Engineer: The target is a protein annotated as an antibiotic biosynthesis monooxygenase, from a Deltaproteobacteria bacterium. Its sequence is MANEKAVLFIGANRPIVGREAEAMALWSETGAWLESQQKAGWFARWDGFWLTPHGGDMNSAFTCYGDRAKLDEWRRTDAFEAWVFRASTCLSDLGVIPGVSYAAASETMARRASAVGANR

The starting design is an 80-residue minibinder: SSEVEQAAEFLLKLFPRFQKAGREDPDLADDYAALMRQFIDELERAARSEGALTESVRQRIAELRRVLDSLEEEIRRRRQ

A model of the two together, with the target as the first chain:
């Protein structure tokens, strides 16, 4: 059973002006890198998205879902630190932010609802 | 530069997927087209500023624009 309750949010605003090619090159490599990190067991699942152009600065993110302790350990690996360093040179306002999965909250609410129903 | 060429290669793989997704989900077609336009603009800007607007890169940008134009044409037809 894969633990997907914790989230590591890796988000950024648009590329630093003048560094757009570097940012796109990084994005072209990041999917394969995240897949390799998932296969290594650091997290159970990941997804990525771009935000539709909206006039603001927010642009894109990756979300990694897994066990809190494993995600925290992953952040300290040389591979993760190297990726973050490279991203910080070409993406503005890079954030690496721990959180919780909405789906985990929904499962919790479903379990609580089921327990109430079982007392009928 | 190496980064511009890598970015162009990435977009050439991504755009057909965006086009297909936009055709399959018409409610998102405008979103995909807007992203494709932003990516082309960013690639062109990077190529010009680095002096990397080679014939190869120009051809790749032209191909990316053809994919975008095709999706935008389909969006326009659907609204008629």
């Amino acid at each position: 059973m894969a633990n997907e309750k914790a989230v590591l949010f890796i988000g950024a605003n648009r590329p630093i002006v003048g560094r757009e090619a570097e940012a796109m090159a990084l994005w072209s490599e990041t999917g394969a890198w995240l897949e390799s990190q998932q296969k290594a067991g650091w997290f159970a699942r990941w997804d990525g998205f771009w935000l539709t152009p909206h006039g603001g600065d927010m642009n894109s993110a990756f979300t990694c879902y897994g066990d809190r302790a494993k995600l925290d350990e992953w952040r300290r690996t040389d591979a993760f630190e190297a990726w973050v360093f490279r991203a910080s040179t070409c993406l503005s306002d890079l954030g690496v932010i721990p959180g919780v999965s909405y789906a985990a909250a929904s499962e919790t609410m479903a379990r609580r609802a089921s327990a109430v129903g079982a007392n009928r | 530069s190496s980064e511009v060429e890598q970015a162009a290669e990435f977009l050439l793989k991504l755009f057909p997927r965006f086009q297909k997704a936009g055709r399959e989900d018409p409610d998102l077609a405008d979103d995909y087209a807007a992203l494709m336009r932003q990516f082309i603009d960013e690639l062109e800007r990077a190529a010009r500023s680095e002096g990397a607007l080679t014939e190869s890169v120009r051809q790749r940008i032209a191909e990316l624009r053809r994919v975008l134009d095709s999706l935008e044409e389909e969006i326009r037809r659907r609204r008629q």

What is the site like?

Analyst: It spans a target helix including E20 to E29, nearby strand residues such as R14, W50 and N59, and loops at G18 and R19 and from L51 to P53. Every structure and binding outcome here is computed, not measured. Each round is compared with the parent, the best design so far. The starting design has no reliable pose, so its contacts are unknown.

Engineer: Take D31E, in the binder's second helix. Would the variant lose grip on the target?

Analyst: No, its predicted grip stays about the same. The longer acid leaves the pose unresolved, and is not kept.

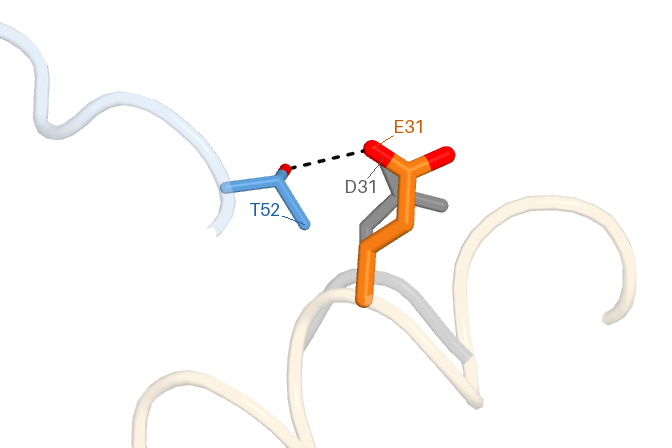
D31E near target T52, with the old side chain gray, the new one orange and target residues blue. Each close-up shows one of several predicted models, with close polar atoms joined by dashes; the discussion ignores those that don't recur across predictions.

Engineer: Would L35V, in the same helix, make the binder bind any differently?

Analyst: Essentially no differently, in the prediction. The smaller, branched side chain brings no dependable pose, so the parent stays.

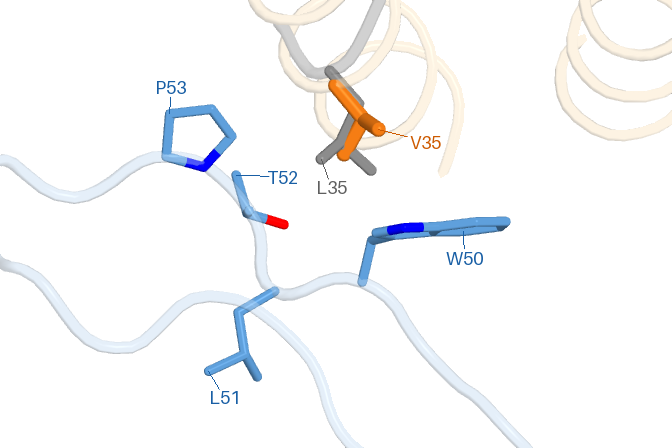
L35V with target W50, L51, T52 and P53.

Engineer: Are E3Q, Q6M and F18M, together in the first helix, expected to keep, gain or lose binding?

Analyst: They likely keep it about level. Removing a charge and adding methionines leaves the placement uncertain, and none is adopted.

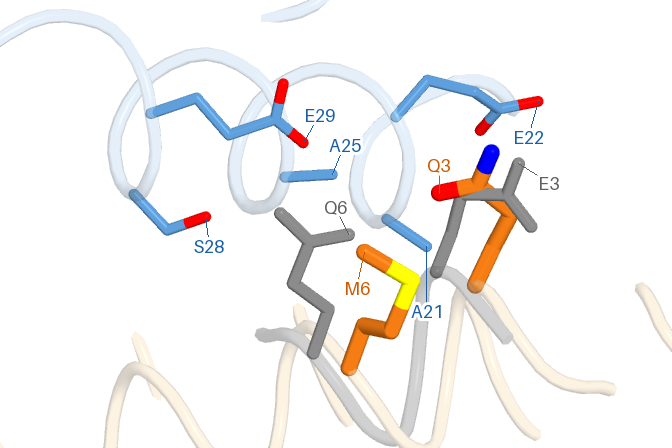
E3Q and Q6M with target A21, E22, A25, S28 and E29.

Engineer: Would E3K alone be expected to raise or lower binding?

Analyst: Neither, most likely. Reversing this charge does not settle the binder on the target, and the parent stands.

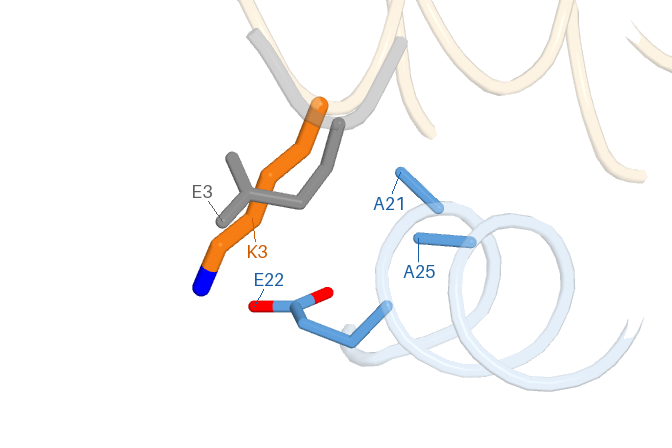
E3K with target A21, E22 and A25.

Engineer: Any binding benefit from R45Y, in the second helix?

Analyst: No predicted benefit or harm, and it is not kept. Without a trustworthy pose, such ties say little about what a position prefers.

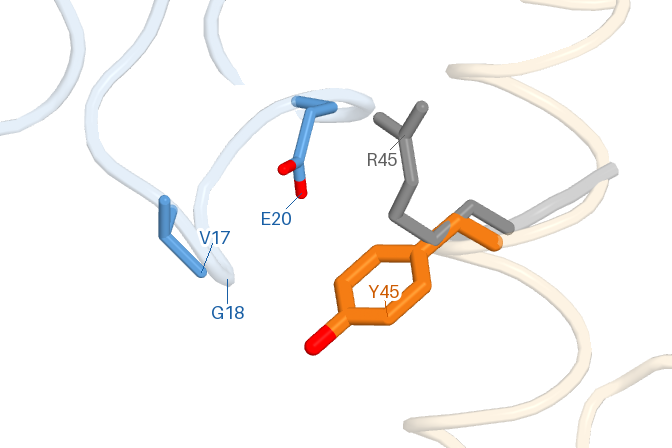
R45Y with target V17, G18 and E20.

Engineer: In the model, do Q6K, L35I and A46D together tighten or loosen the complex?

Analyst: They tighten the modelled complex, and this becomes the parent, now with a defined pose. Binder K6 lies against target A25 and forms a salt bridge with E29, though near the like charge of R86. Binder I35 rests on target T52. Binder D46 meets target G18 and E20 and hydrogen-bonds to the A21 backbone, despite acidic E20 and E22 nearby. Backbone NH groups at the start of a helix often welcome aspartate, but no single substitution can be credited.

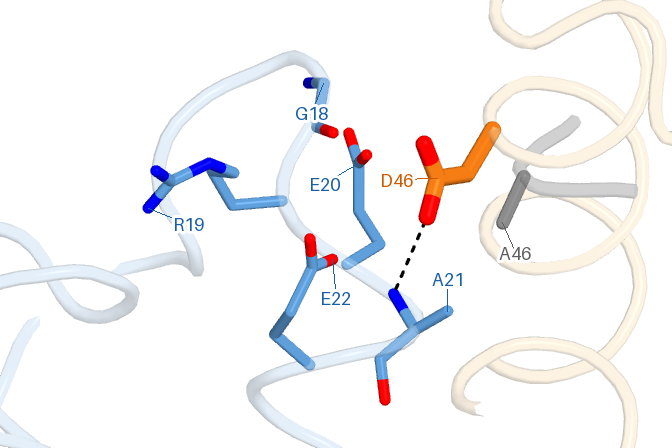
A46D with target G18, R19, E20, A21 and E22.

Engineer: Binder A7 sits against target A21 and M24. Would A7E lose grip?

Analyst: Yes, its predicted grip loosens, and the pose becomes uncertain. A larger, charged side chain probably cannot fit this close, nonpolar contact. A7 stays.

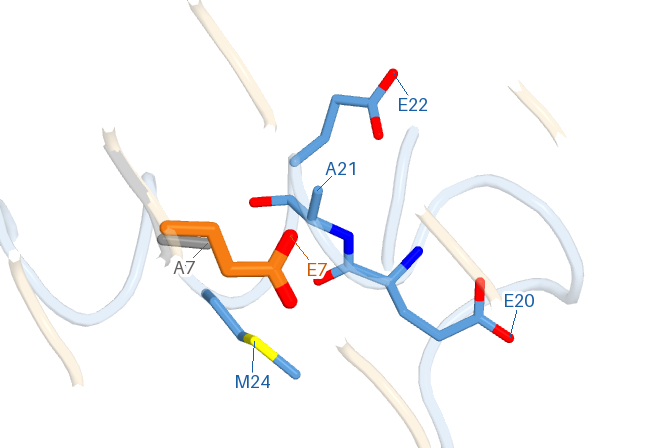
A7E laid onto the parent's pose, with target E20, A21, E22 and M24.

Engineer: Next are K6I, A34T and E42K. Binder K6 touches target A25 and pairs with E29, A34 touches P53, and E42 contacts E20 and pairs with R14. Would the variant bind differently?

Analyst: Yes, much more weakly in the prediction, with no reliable pose, so it is dropped. Removing the partners of target E29 and R14 could explain that, as could crowding at P53. The effects cannot be separated.

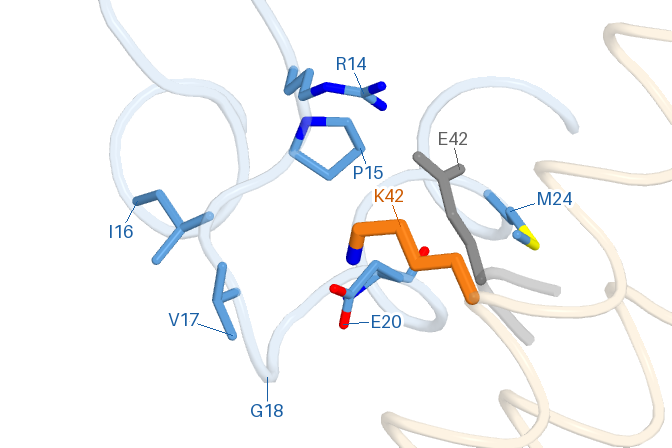
E42K laid onto the parent's pose, with target R14, P15, G18, E20 and M24.

Engineer: Binder E50 lies near target E22, another acid. Is E50K expected to keep, gain or lose binding?

Analyst: It is predicted to gain a great deal, and becomes the parent. Binder K50 forms a salt bridge with target E22 and a hydrogen bond to the G18 backbone. Turning repulsion into attraction is the likely reason.

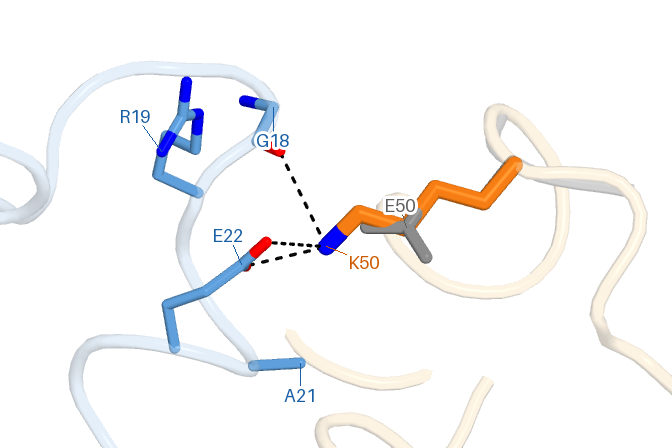
E50K with target G18, R19, A21 and E22.

Engineer: Binder E3 lies against target A21 and E22. Would E3I be expected to raise or lower binding?

Analyst: Raise it, most likely, and I3 is carried forward. It keeps those contacts and here reaches target A25, while binder I35 picks up target L51. A nonpolar side chain plausibly suits these alanines better than an acid does. Lysine and glutamine were tried here only before a pose emerged, so they offer no fair comparison.

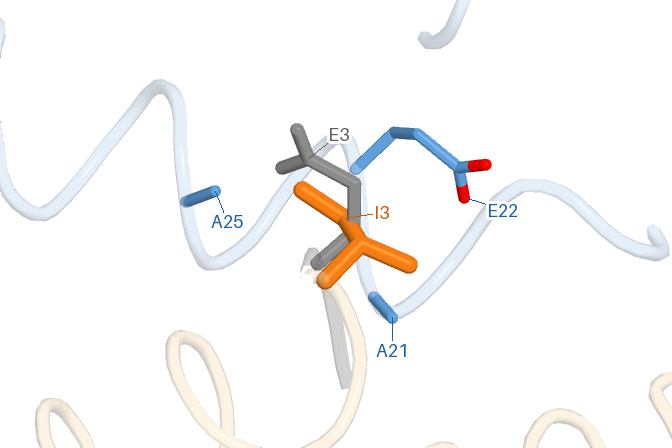
E3I with target A21, E22 and A25.

Engineer: Binder L11 rests on target M24. Any binding benefit from L11F?

Analyst: None; it is a predicted liability, so L11 stays. F11 still touches target M24, but neighbouring binder F10 loses M24 and W27. The added bulk may push that ring out of place.

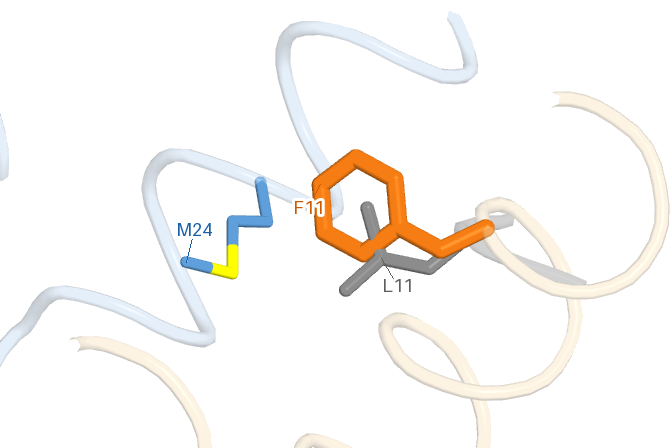
L11F with target M24.

Engineer: In the current parent, binder E42 contacts target E20. Does E42M tighten or loosen the modelled complex?

Analyst: It tightens the modelled complex and becomes the parent. M42 reaches target P15, M24 and W27 as well as E20, and binder Q38 moves its hydrogen bond from target R14 to N59. Flexible, nonpolar methionine probably fills a hydrophobic hollow while removing an acid from an acidic neighbourhood.

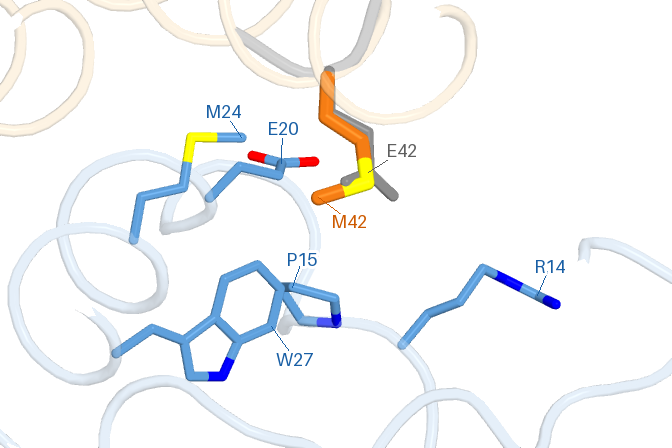
E42M with target R14, P15, E20, M24 and W27.

Engineer: Binder L14 leans on target W50. Would L14G lose grip?

Analyst: Yes, the predicted grip loosens, and L14 stays. Glycine makes no lasting target contact, and binder M42 loses target W27. Lost packing is the likely cause, and glycine also tends to destabilize helices.

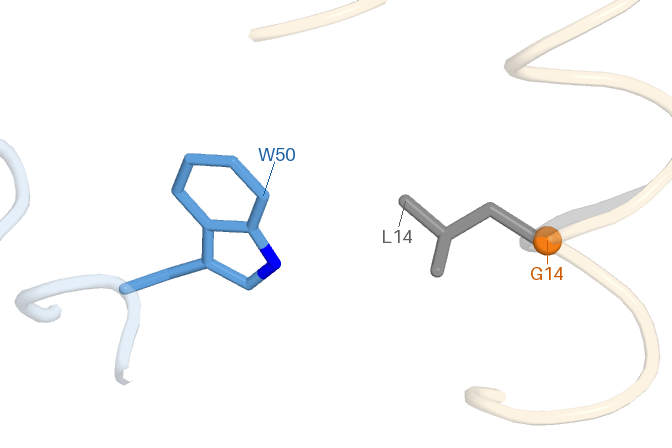
L14G with target W50.

Engineer: Would L14F, replacing that same leucine on target W50, bind any differently?

Analyst: Yes, it is predicted to bind more weakly, and is set aside. F14 also fails to hold a target contact, and binder M42 again loses target W27. Since both smaller and larger residues do worse, leucine's shape seems to matter.

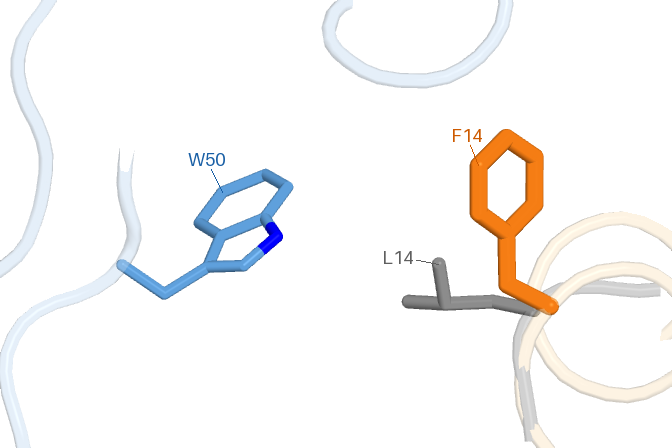
L14F with target W50.

Engineer: Consider I3M, F10A and F39Y. Binder I3 touches target A21 and E22, F10 spans M24, W27, S28 and W50, and F39 meets W27 and W50. Is binding expected to hold, rise or fall?

Analyst: It is predicted to fall sharply, so the parent stays. M3 keeps the same partners, but A10 only grazes target S28. Y39 touches and hydrogen-bonds to target W50 but loses W27. Binder M42 also loses W27, and Q38 its bond to target N59. Stripping nonpolar cover from the tryptophans is a plausible cause, though no substitution is isolated.

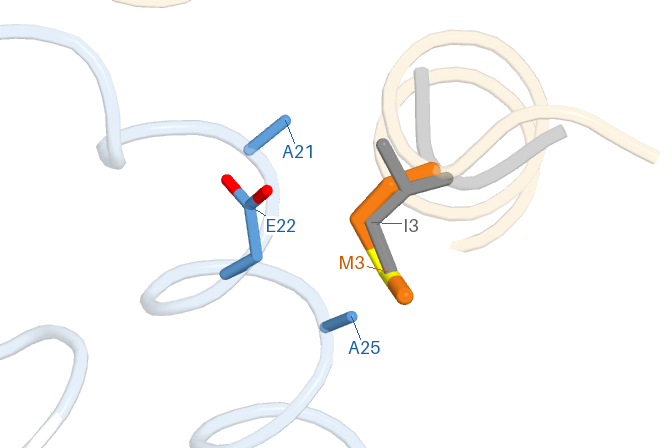
I3M with target A21, E22 and A25.

Engineer: Now I35L, D46A and S49T. Binder I35 covers target W50, L51 and T52. D46 contacts G18 and hydrogen-bonds to the E20 and A21 backbone, while S49 has no persistent contact. Would these be expected to raise or lower binding?

Analyst: Lower it greatly, most likely, and none is kept. L35 trades target L51 for P53, A46 merely touches A21, and T49 stays clear of the target. Binder K50 also loses its bond to target G18. The missing backbone hydrogen bonds may matter most, but the shift at binder position 35 could contribute.

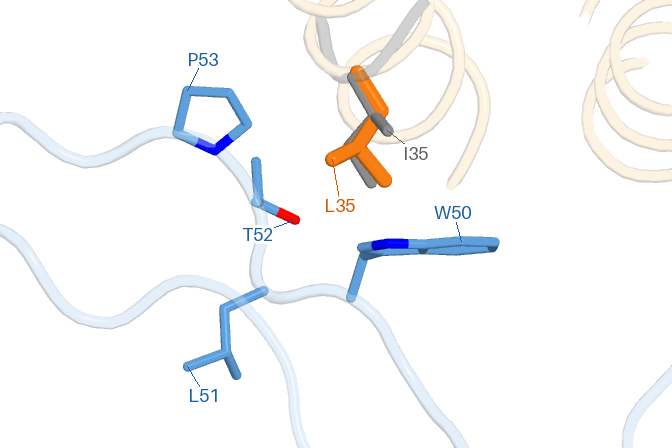
I35L with target W50, L51, T52 and P53.

Engineer: Binder L43 sits against target M24. Any binding benefit from L43S?

Analyst: None; the model treats it as a liability, and L43 stays. Serine hardly reaches target M24. Binder D46 exchanges packing on target G18 for A21, I35 loses L51, and M42 loses W27. A small polar residue probably leaves a gap that unsettles the helix's fit.

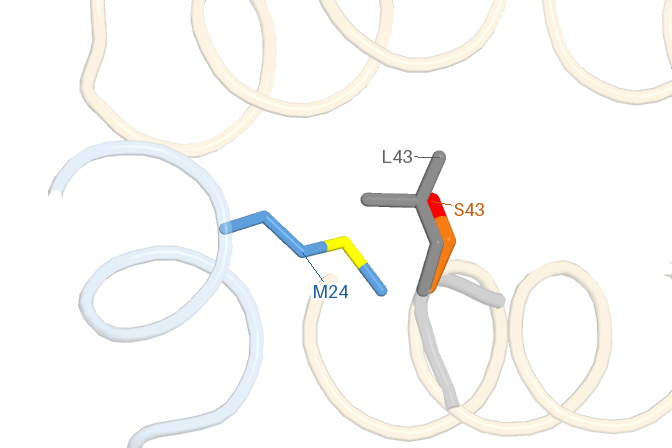
L43S with target M24.

Engineer: Take Q38R, F39M and K50E. Binder Q38 touches target P53 and bonds to N59, F39 meets W27 and W50, and K50 engages E22 and G18. Do they tighten or loosen the modelled complex?

Analyst: They loosen the modelled complex greatly and are dropped. R38 keeps glutamine's contacts, M39 loses target W27, and E50 only brushes G18, with no salt bridge. K50E undoes a large gain seen on its own, making it a likely contributor, though the others may add to the loss.

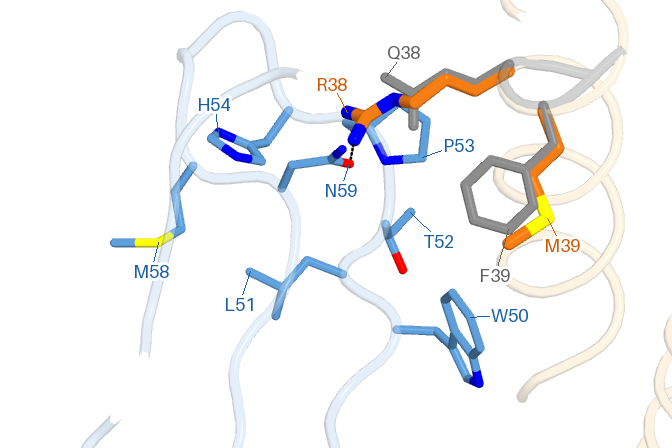
Q38R and F39M with target W50, L51, T52, P53 and N59.

Engineer: Which design is best overall?

Analyst: The one carrying E3I, Q6K, L35I, E42M, A46D and E50K. It is predicted to bind far better than the start, with a confidently modelled interface. Its sequence is SSIVEKAAEFLLKLFPRFQKAGREDPDLADDYAAIMRQFIDMLERDARSKGALTESVRQRIAELRRVLDSLEEEIRRRRQ

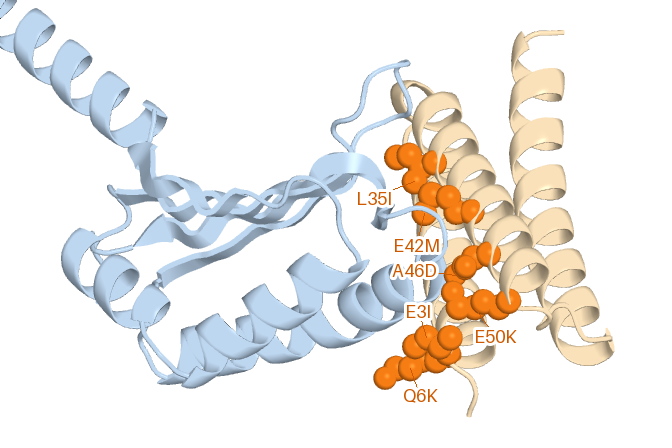
The whole final complex, with the target pale blue, the binder pale orange and side chains that differ from the start as orange spheres.

Engineer: What does this target want from a binder?

Analyst: The predictions favor a closely fitted nonpolar face over target M24, W27 and W50. That means aromatic binder F10 and F39, flexible M42, and leucines at 11, 14 and 43. Alongside them, small A7 and nonpolar I3 meet the target helix around A21, and I35 covers W50 to T52.

At the rim, they favor binder K50 facing target E22 and G18, K6 facing E29, and D46 bonding to the E20 and A21 backbone. The evidence for K6, F10, I35, F39 and D46 comes from contacts and combined substitutions, so it is less direct. Binder D31, Q38 and R45 add modelled polar links to target T52, N59 and E20.

They disfavor acids at binder positions 3, 7, 42 and 50, phenylalanine at 11 or 14, and shrinking the side chains at 14 or 43.